Substitutions in a nanobody designed against ribonuclease P protein component 4

The target was archaeal ribonuclease P protein component 4: MVKVSIKTARQQTAKSRIKTLFEEAEKRQQYAKRYITLARKIAQKNNVRIPLELRRRFCKNCNAYLIPGKNCRIRTYKQKVIIRCLECHTIKRIPVKKR

The starting nanobody, numbered sequentially along its chain, was: QVQLQESGGGLVQAGGSLRLSCAASERIDDFYAMGWFRQGPGKEREFAAAIDWILYMTYYADSVKGRFTISRDNDKNTVYLQMNSLKPDDTAVYYCAASRDYGWDRYGRADYYDYWGQGTQVTVSS

The two are predicted to dock like this:
């Protein structure tokens, strides 16, 4: 076997653990910050990048798992989607496509 | 002009599976959301599933939750609906839809979507 497997296996395991932690954050919202914090540590330790789909789901400042209508506010304004975390009040702006 | 084209429909026995595809003429990440609706014989068009590109959340009607999975392939400009454990009540014309307006709480509404495909027939027999 070509020696690509040990590092790749660690990274695949890390990616699986990260995915599981995000699933648990959705189910057990009272523990969500702990799960997000751990997921980010696993990613850093194993040199893996959290996929964009998951990176959009948490506040990078306070690790809150974002749930529209509950702990974040999402609005469109001047050709941008504006996401405000209501736990730490950090704002993220995502540009929108012109119509 | 935005064009959506569904494919993958057909006849299948109850308990079977089908995978629907919706190919878009523009990049699918240029929409805020895409979804699937269905219209059974003599019924109003009803929501089945949707996916957004802001938080990448997926949404399902209760009647299909756990059996249907919406997914995307940005490189192919295609959204998929994997339909498992099909039932005769799933018989319908399935429509792909897309929206350029943001509305995280309105993905289940047909009037939220600006662009529609022509539909693909799914028939589930006993």
């Amino acid at each position: 076997m070509v020696k690509v497997s040990i590092k790749t296996a660690r990274q695949q395991t890390a990616k699986s653990r990260i995915k599981t932690l995000f699933e648990e954050a959705e189910k057990r919202q009272q523990y969500a910050k702990r799960y997000i914090t751990l997921a980010r540590k696993i990613a850093q330790k194993n040199n893996v990048r959290i996929p964009l789909e998951l990176r959009r789901r948490f506040c990078k400042n306070c690790n809150a798992y974002l749930i529209p209508g509950k702990n974040c506010r999402i609005r469109t304004y001047k050709q941008k989607v504006i996401i405000r975390c209501l736990e730490c009040h950090t704002i993220k702006r995502i540009p929108v496509k012109k119509r | 002009q935005v064009q959506l084209q569904e494919s993958g429909g057909g006849l299948v026995q109850a308990g079977g599976s089908l995978r629907l595809s919706c190919a878009a003429s523009e990049r699918i990440d240029d929409f805020y959301a895409m979804g699937w609706f269905r219209q059974g014989p003599g019924k109003e068009r009803e929501f089945a599933a949707a996916i957004d590109w802001i938080l990448y959340m997926t949404y399902y009607a209760d009647s299909v939750k756990g059996r249907f999975t919406i997914s995307r392939d940005n490189d192919k400009n295609t959204v998929y609906l994997q339909m498992n454990s099909l039932k005769p009540d799933d018989t319908a014309v399935y429509y792909c839809a897309a929206s350029r307006d943001y509305g995280w709480d309105r993905y289940g509404r047909a009037d939220y979507y600006d662009y529609w495909g022509q539909g693909t027939q799914v028939t589930v027999s006993s």

All structures and binding effects described here were computed, not measured.

The first mutant carried Y32L in CDR1, where tyrosine had packed against the target's Val96. Predicted affinity rose sharply, and this mutant became the parent, the best design so far. Leucine kept the Val96 contact, so the contacts alone did not explain the gain; a smaller aliphatic side chain may have fitted better.

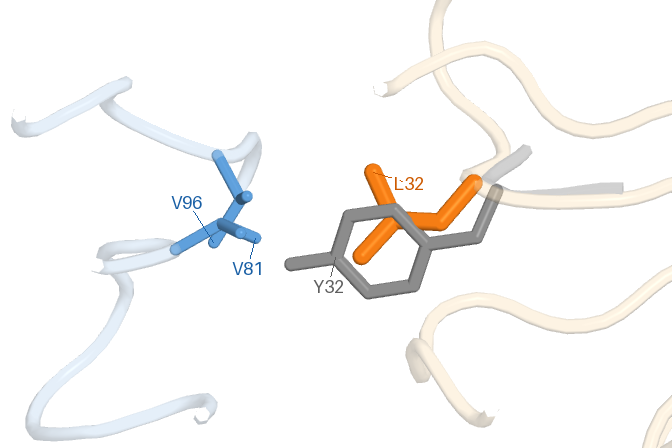
Y32L near target Val81 and Val96, with the old side chain gray, the new one orange and target residues blue. Throughout, dashed lines are the polar contacts of just the one model drawn; a bond that most other predictions lack is treated as absent in the text.

L55P replaced a CDR2 leucine that lay against the target's Arg56, Pro68 and Ile74. It was computed to be strongly unfavorable, and no reliable binding pose emerged. Proline probably both lost the leucine's packing and constrained the loop backbone.

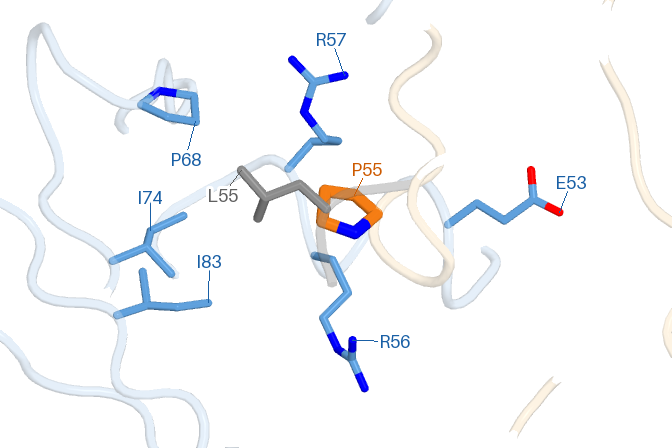
L55P overlaid on the parent's pose, near target Arg56, Pro68 and Ile74.

D30S removed a CDR1 aspartate that formed a salt bridge with the target's Lys97. The substitution was predicted to be neutral, and the parent stayed. Serine only grazed target Val96 and Lys98, while binder Arg100 approached the like-charged target Arg99. The salt bridge apparently contributed little.

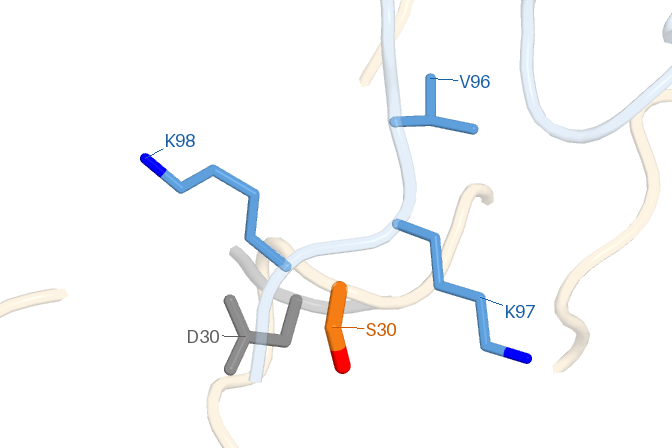
D30S with target Val96, Lys97 and Lys98.

W53D changed a CDR2 tryptophan whose contact was a backbone hydrogen bond to the target's Arg56. Predicted affinity fell. That bond survived, but the salt bridge between binder framework Arg72 and target Glu53 disappeared, suggesting that the tryptophan helped position the surrounding binder surface.

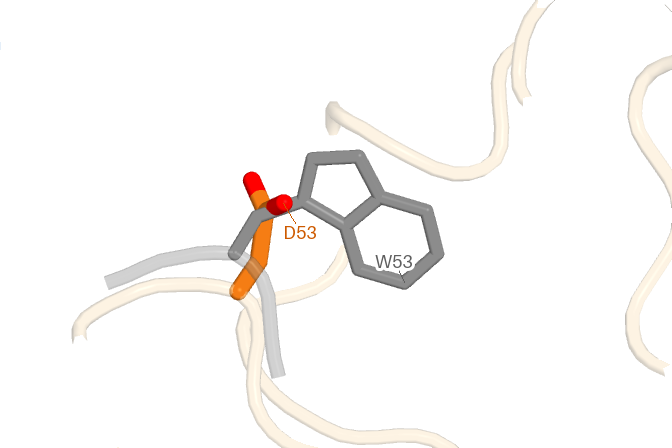
W53D, with no target residue close enough to be drawn.

I54P/L55Q/M57L altered much of CDR2. Ile54 had made a backbone hydrogen bond to target Arg56 and touched Val81, Leu55 had packed on target Arg56, Pro68 and Ile74, and Met57 on target Arg57 and Pro68. The combination was predicted to weaken binding severely, and the mutant could not be placed with confidence. A rigid proline or a polar glutamine could each have disrupted this largely hydrophobic contact, but their effects were not separable.

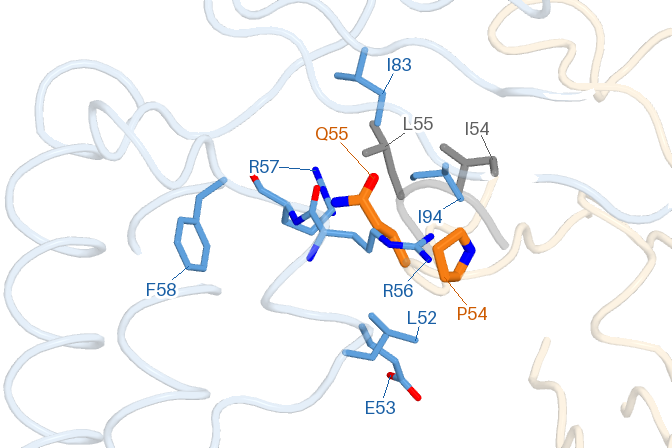
I54P and L55Q overlaid on the parent's pose, near target Arg56, Arg57 and Ile83.

In D30S/I54V/M57Y, the outgoing aspartate had paired with target Lys97, the isoleucine had contacted target Arg56 and Val81, and the methionine had rested on target Arg57 and Pro68. This mutant was predicted to be beneficial and became the parent. Ser30 touched target Arg99, Val54 kept its contacts and added target Ile74 and Ile83, and Tyr57 added a hydrogen bond to the backbone of target Leu66. Binder Leu55 also gained a backbone hydrogen bond to target Arg57. Because D30S alone had been neutral, a closer CDR2 fit was the likelier cause, though neither substitution there was isolated.

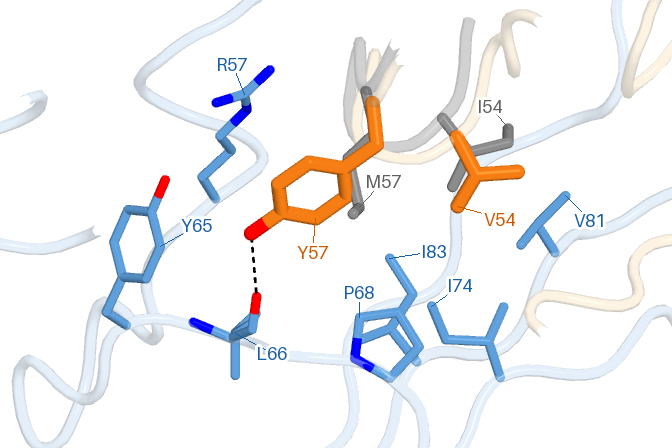
I54V and M57Y with target Arg57, Leu66, Pro68, Ile74, Val81 and Ile83.

E26R/Y57I/D101P touched all three loops. Binder Glu26 had formed a salt bridge with target Arg99, Tyr57 had contacted target Arg57, Pro68 and the Leu66 backbone, and Asp101 had brushed target Thr76. The mutant was expected to reduce affinity. Arg26 scarcely reached Arg99, Pro101 made no lasting contact, and Ile57 kept its packing but lacked the Leu66 hydrogen bond. Binder Leu55 and Tyr56 also lost their backbone bonds to target Arg57. Either the charge reversal or the lost hydrogen bonds could have been responsible.

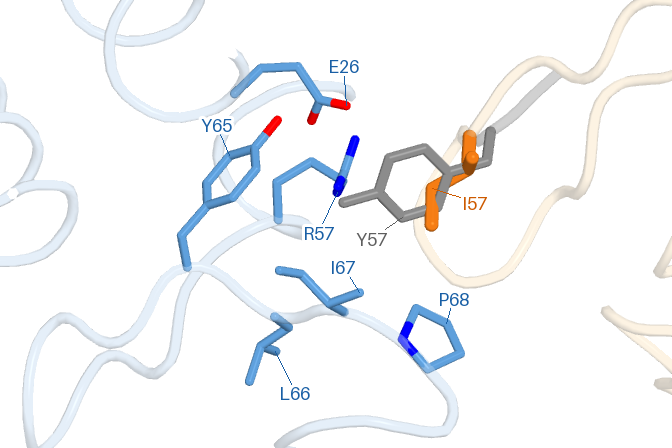
Y57I with target Arg57, Tyr65, Leu66 and Pro68.

W104Y exchanged a CDR3 tryptophan that sat on the target's Pro68 and Gly69. Predicted affinity was essentially unchanged, and the parent was retained. Tyrosine covered the same residues, so a smaller aromatic ring seemed sufficient for this target loop.

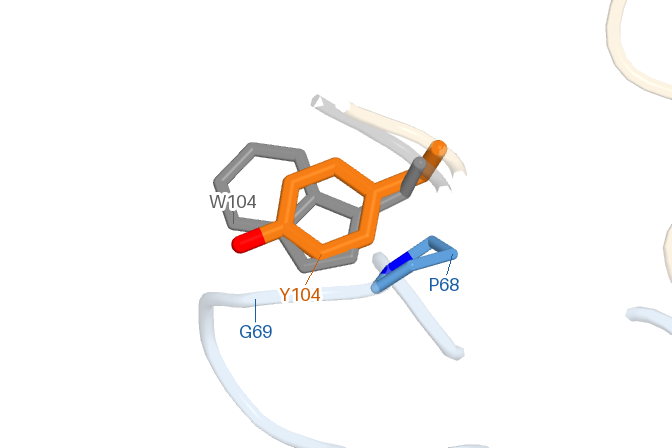
W104Y with target Pro68 and Gly69.

D29S removed the CDR1 aspartate that now formed a salt bridge with target Lys97. It was computed to be neutral and was not kept. Serine still touched Lys97, binder Arg27 moved away from that like charge, and binder Leu55 reached target Leu66. These changes may have offset the lost ion pair.

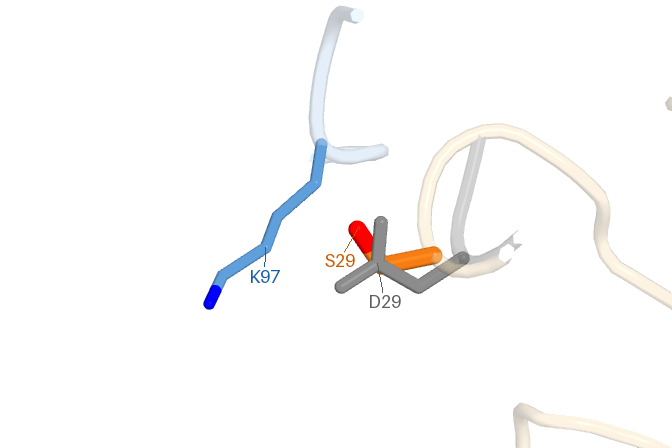
D29S with target Lys97.

Y102E replaced a CDR3 tyrosine packed against the target's Pro68 and Ile74. It was predicted to be highly deleterious. Glutamate instead contacted target Arg75 and hydrogen-bonded to the Thr76 backbone, while binder Leu32 lost its contact with target Val81. The new polar interactions apparently could not replace a ring covering nonpolar surface.

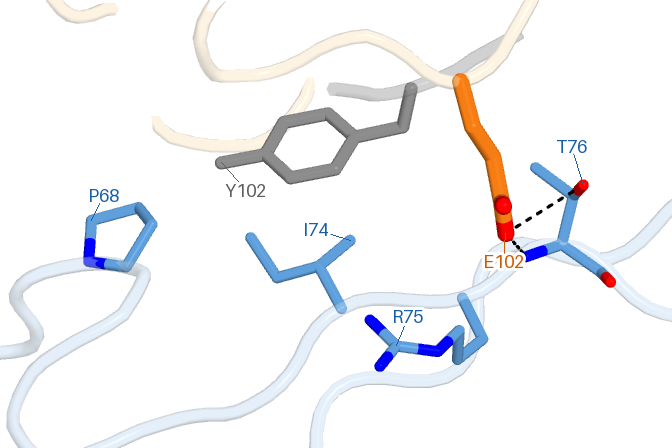
Y102E with target Pro68, Ile74, Arg75 and Thr76.

In R27L/L32H/L55I, the original arginine had lain near target Lys97 and Arg99, Leu32 against target Val81, and Leu55 against target Arg56, Pro68 and Ile74. Predicted affinity fell steeply. The pose shifted: Leu27 had no stable contact, His32 touched target Val96 and bonded to the Lys97 backbone, and Ile55 moved onto target Ile83. Binder Glu26 and Asp29 lost their grip on the target's basic tail. Displacement of both leucines' packing was a plausible cause, although no single substitution could be blamed.

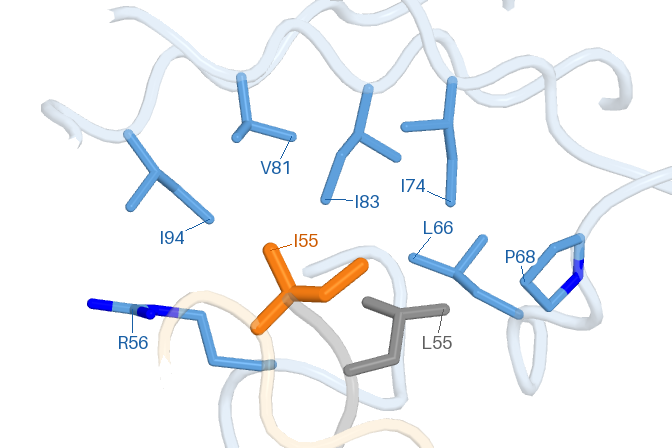
L55I with target Arg56, Pro68, Ile74 and Ile83.

L32N/V54R/Y57R put polar side chains where Leu32 had touched target Val81, Val54 had packed on target Ile74, Val81 and Ile83, and Tyr57 had contacted target Arg57, Leu66 and Pro68. Together they were computed to be very unfavorable. In a shifted pose, Asn32 and Arg54 bonded to the backbones of target Lys97 and Pro95, respectively, and Arg54 left Ile74 and Ile83. The binder's new Arg57 kept Leu66 and Pro68 but left target Arg57. Lost hydrophobic packing and added positive charge on a basic target probably both hurt.

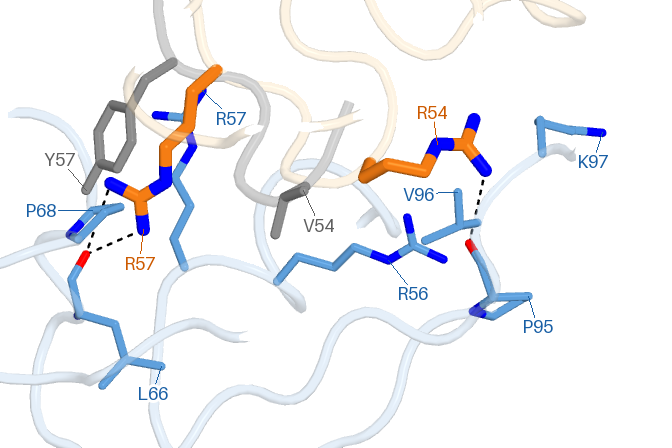
V54R and Y57R with target Arg56, Arg57, Leu66, Pro68, Pro95 and Lys97.

L55I was then made alone, replacing the leucine that packed on target Arg56, Pro68 and Ile74 and made a backbone hydrogen bond to target Arg57. It was expected to reduce affinity greatly. Isoleucine retained all those contacts, and binder Tyr57 added one with target Tyr65, so the contacts did not account for the loss. Branching next to the backbone may have suited this site poorly.

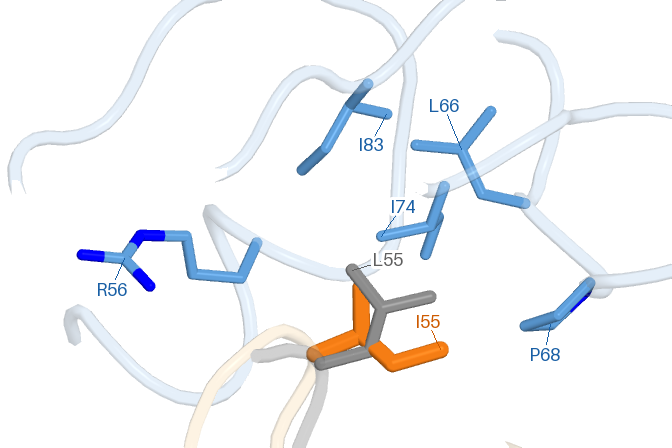
L55I with target Arg56, Leu66, Pro68 and Ile74.

L55S put a small polar residue in place of the same leucine, against target Arg56, Pro68 and Ile74. It was predicted to weaken binding drastically, and no dependable pose was found. Taken with proline and isoleucine, serine suggested that the site required leucine's particular shape as well as its hydrophobicity.

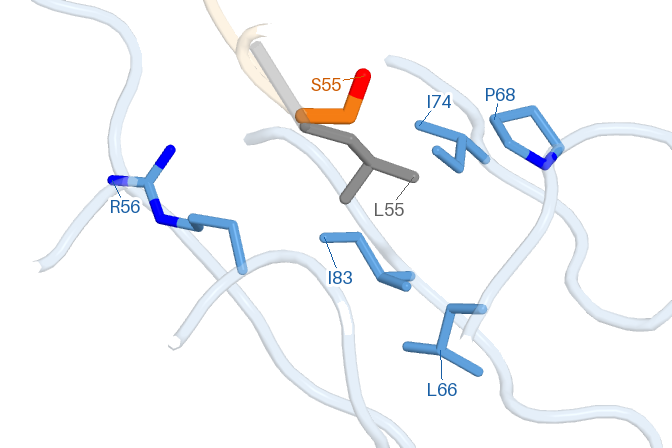
L55S with target Arg56, Pro68, Ile74 and Ile83.

Y56R replaced a CDR2 tyrosine that lay along the target's helical Leu52, Glu53 and Arg56, with a backbone hydrogen bond to target Arg57. The substitution was predicted to be deleterious. Arginine kept the bond and touched Leu52 and Glu53, but brought its charge close to target Arg56. Binder Trp53 gained packing, yet the salt bridges from binder Arg72 to target Glu53 and from binder Asp29 to target Lys97 vanished. Repulsion likely unsettled the interface.

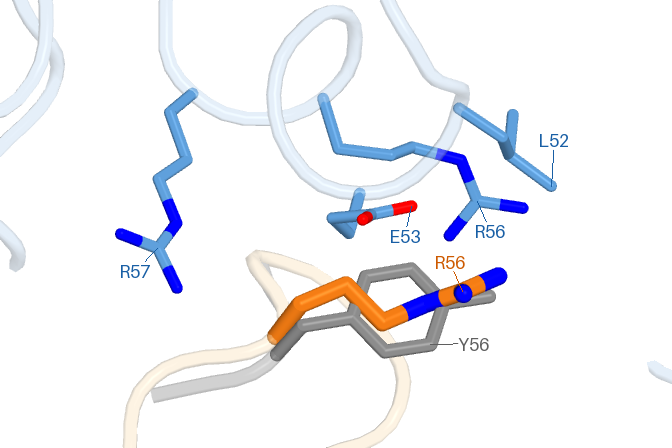
Y56R with target Leu52, Glu53, Arg56 and Arg57.

Y112F removed the hydroxyl from a CDR3 tyrosine that had no persistent contact with the target. It was predicted to strengthen binding, and the mutant became the parent. Phenylalanine made no lasting contact either, leaving the gain unexplained, though an indirect effect on loop conformation was possible.

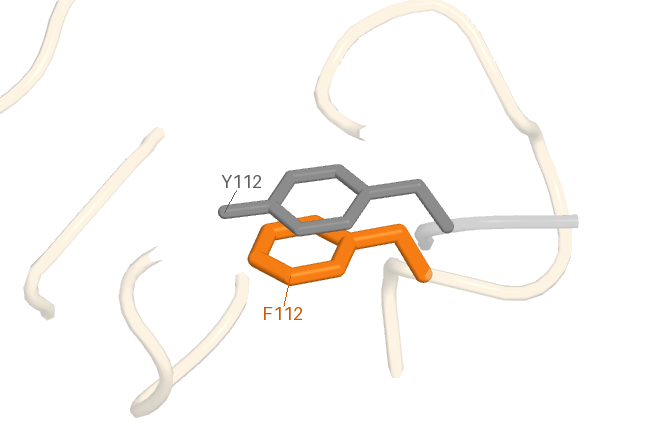
Y112F, with no target residue near enough to be drawn.

In E26S/L32I/Y102N, the glutamate had paired with target Arg99, the leucine had packed on target Val81, and the tyrosine on target Ile74. Predicted affinity dropped markedly. Ser26 lost contact, Ile32 only skimmed target Thr76 and Val81, and Asn102 stayed on Ile74. The bonds from binder Arg72 to target Glu53 and from binder Asp101 to target Thr76 also disappeared. Losing the ring at 102 may have mattered, as with Y102E, but the other substitutions could have contributed.

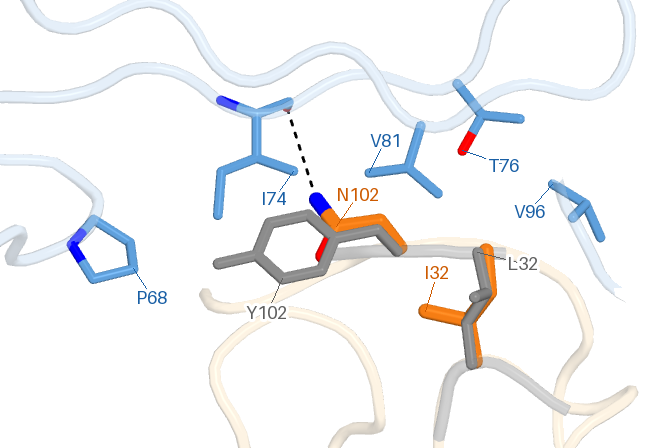
L32I and Y102N with target Pro68, Ile74, Thr76 and Val81.

Y56F took the hydroxyl off the tyrosine lying along target Leu52, Glu53 and Arg56. It was computed to be neutral, so the parent stood. Phenylalanine preserved that packing and the backbone bond to target Arg57, implying that the ring mattered and the hydroxyl did not.

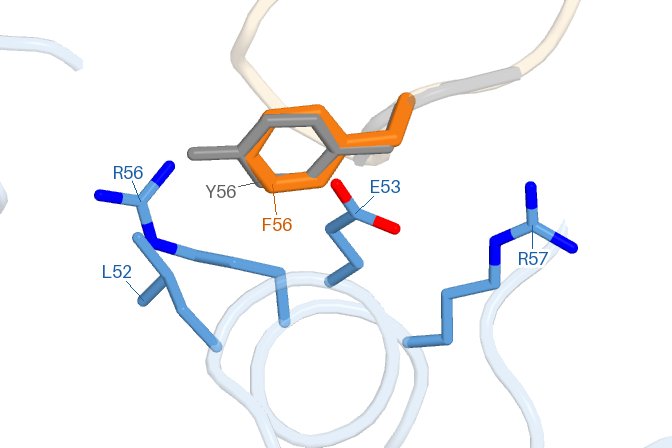
Y56F with target Leu52, Glu53, Arg56 and Arg57.

Y56K placed lysine where the same ring had covered target Leu52, Glu53 and Arg56. It was predicted to be strongly deleterious. Lysine still touched Glu53 but left Leu52 and sat near the like-charged target Arg56, and the same salt bridges broke as with Y56R. Repulsion combined with poorer packing could explain the larger penalty.

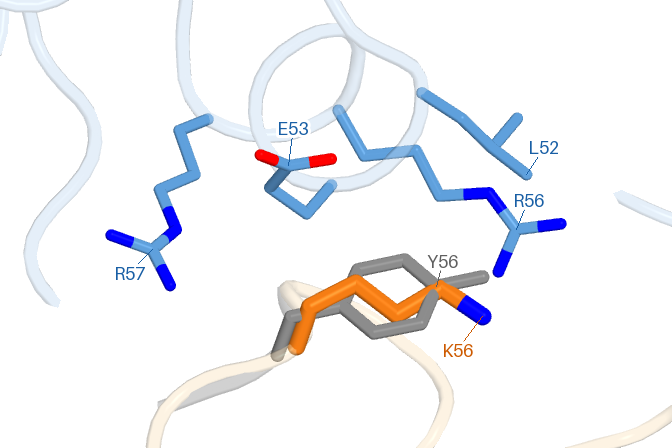
Y56K with target Leu52, Glu53, Arg56 and Arg57.

The best design carried D30S/Y32L/I54V/M57Y/Y112F, had a confidently modelled interface, and was predicted to bind far more strongly than the start: QVQLQESGGGLVQAGGSLRLSCAASERIDSFLAMGWFRQGPGKEREFAAAIDWVLYYTYYADSVKGRFTISRDNDKNTVYLQMNSLKPDDTAVYYCAASRDYGWDRYGRADFYDYWGQGTQVTVSS

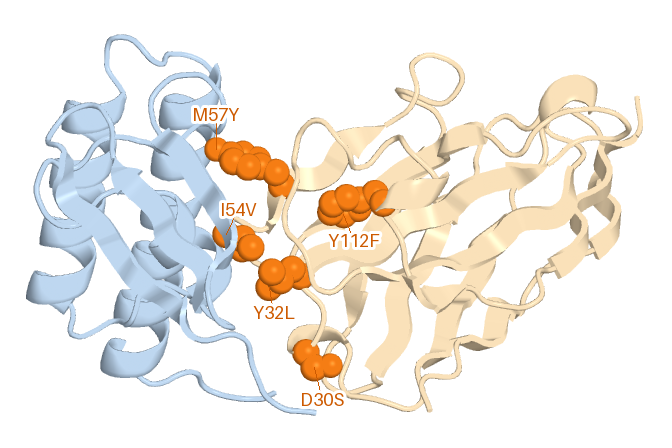
The final complex, with the target pale blue, the binder pale orange and side chains differing from the start as orange spheres.

The predictions favored a binder that covered the target's nonpolar surface around Pro68, Ile74, Val81 and Ile83 with well-fitted side chains. CDR2 carried much of the interface, with backbone hydrogen bonds to target Arg56 and Arg57. Binder position 55 was the strictest, accepting none of the replacements tried for leucine. Position 56 needed an uncharged aromatic ring along the target helix, and tryptophan was preferred over aspartate at 53. Valine at 54 and tyrosine at 57 were favored, though only tested together.

Outside CDR2, the predictions favored leucine at binder position 32, tyrosine at 102 against target Ile74, either tryptophan or tyrosine at 104 over target Pro68 and Gly69, and phenylalanine at the noncontacting position 112. Salt bridges to target Lys97 were dispensable, whereas loss of the one between binder Arg72 and target Glu53 repeatedly accompanied weaker predicted binding. The changes to avoid were positive charge beside target Arg56, proline in the middle of CDR2, and polar residues in place of the hydrophobic contacts, even when they offered new hydrogen bonds.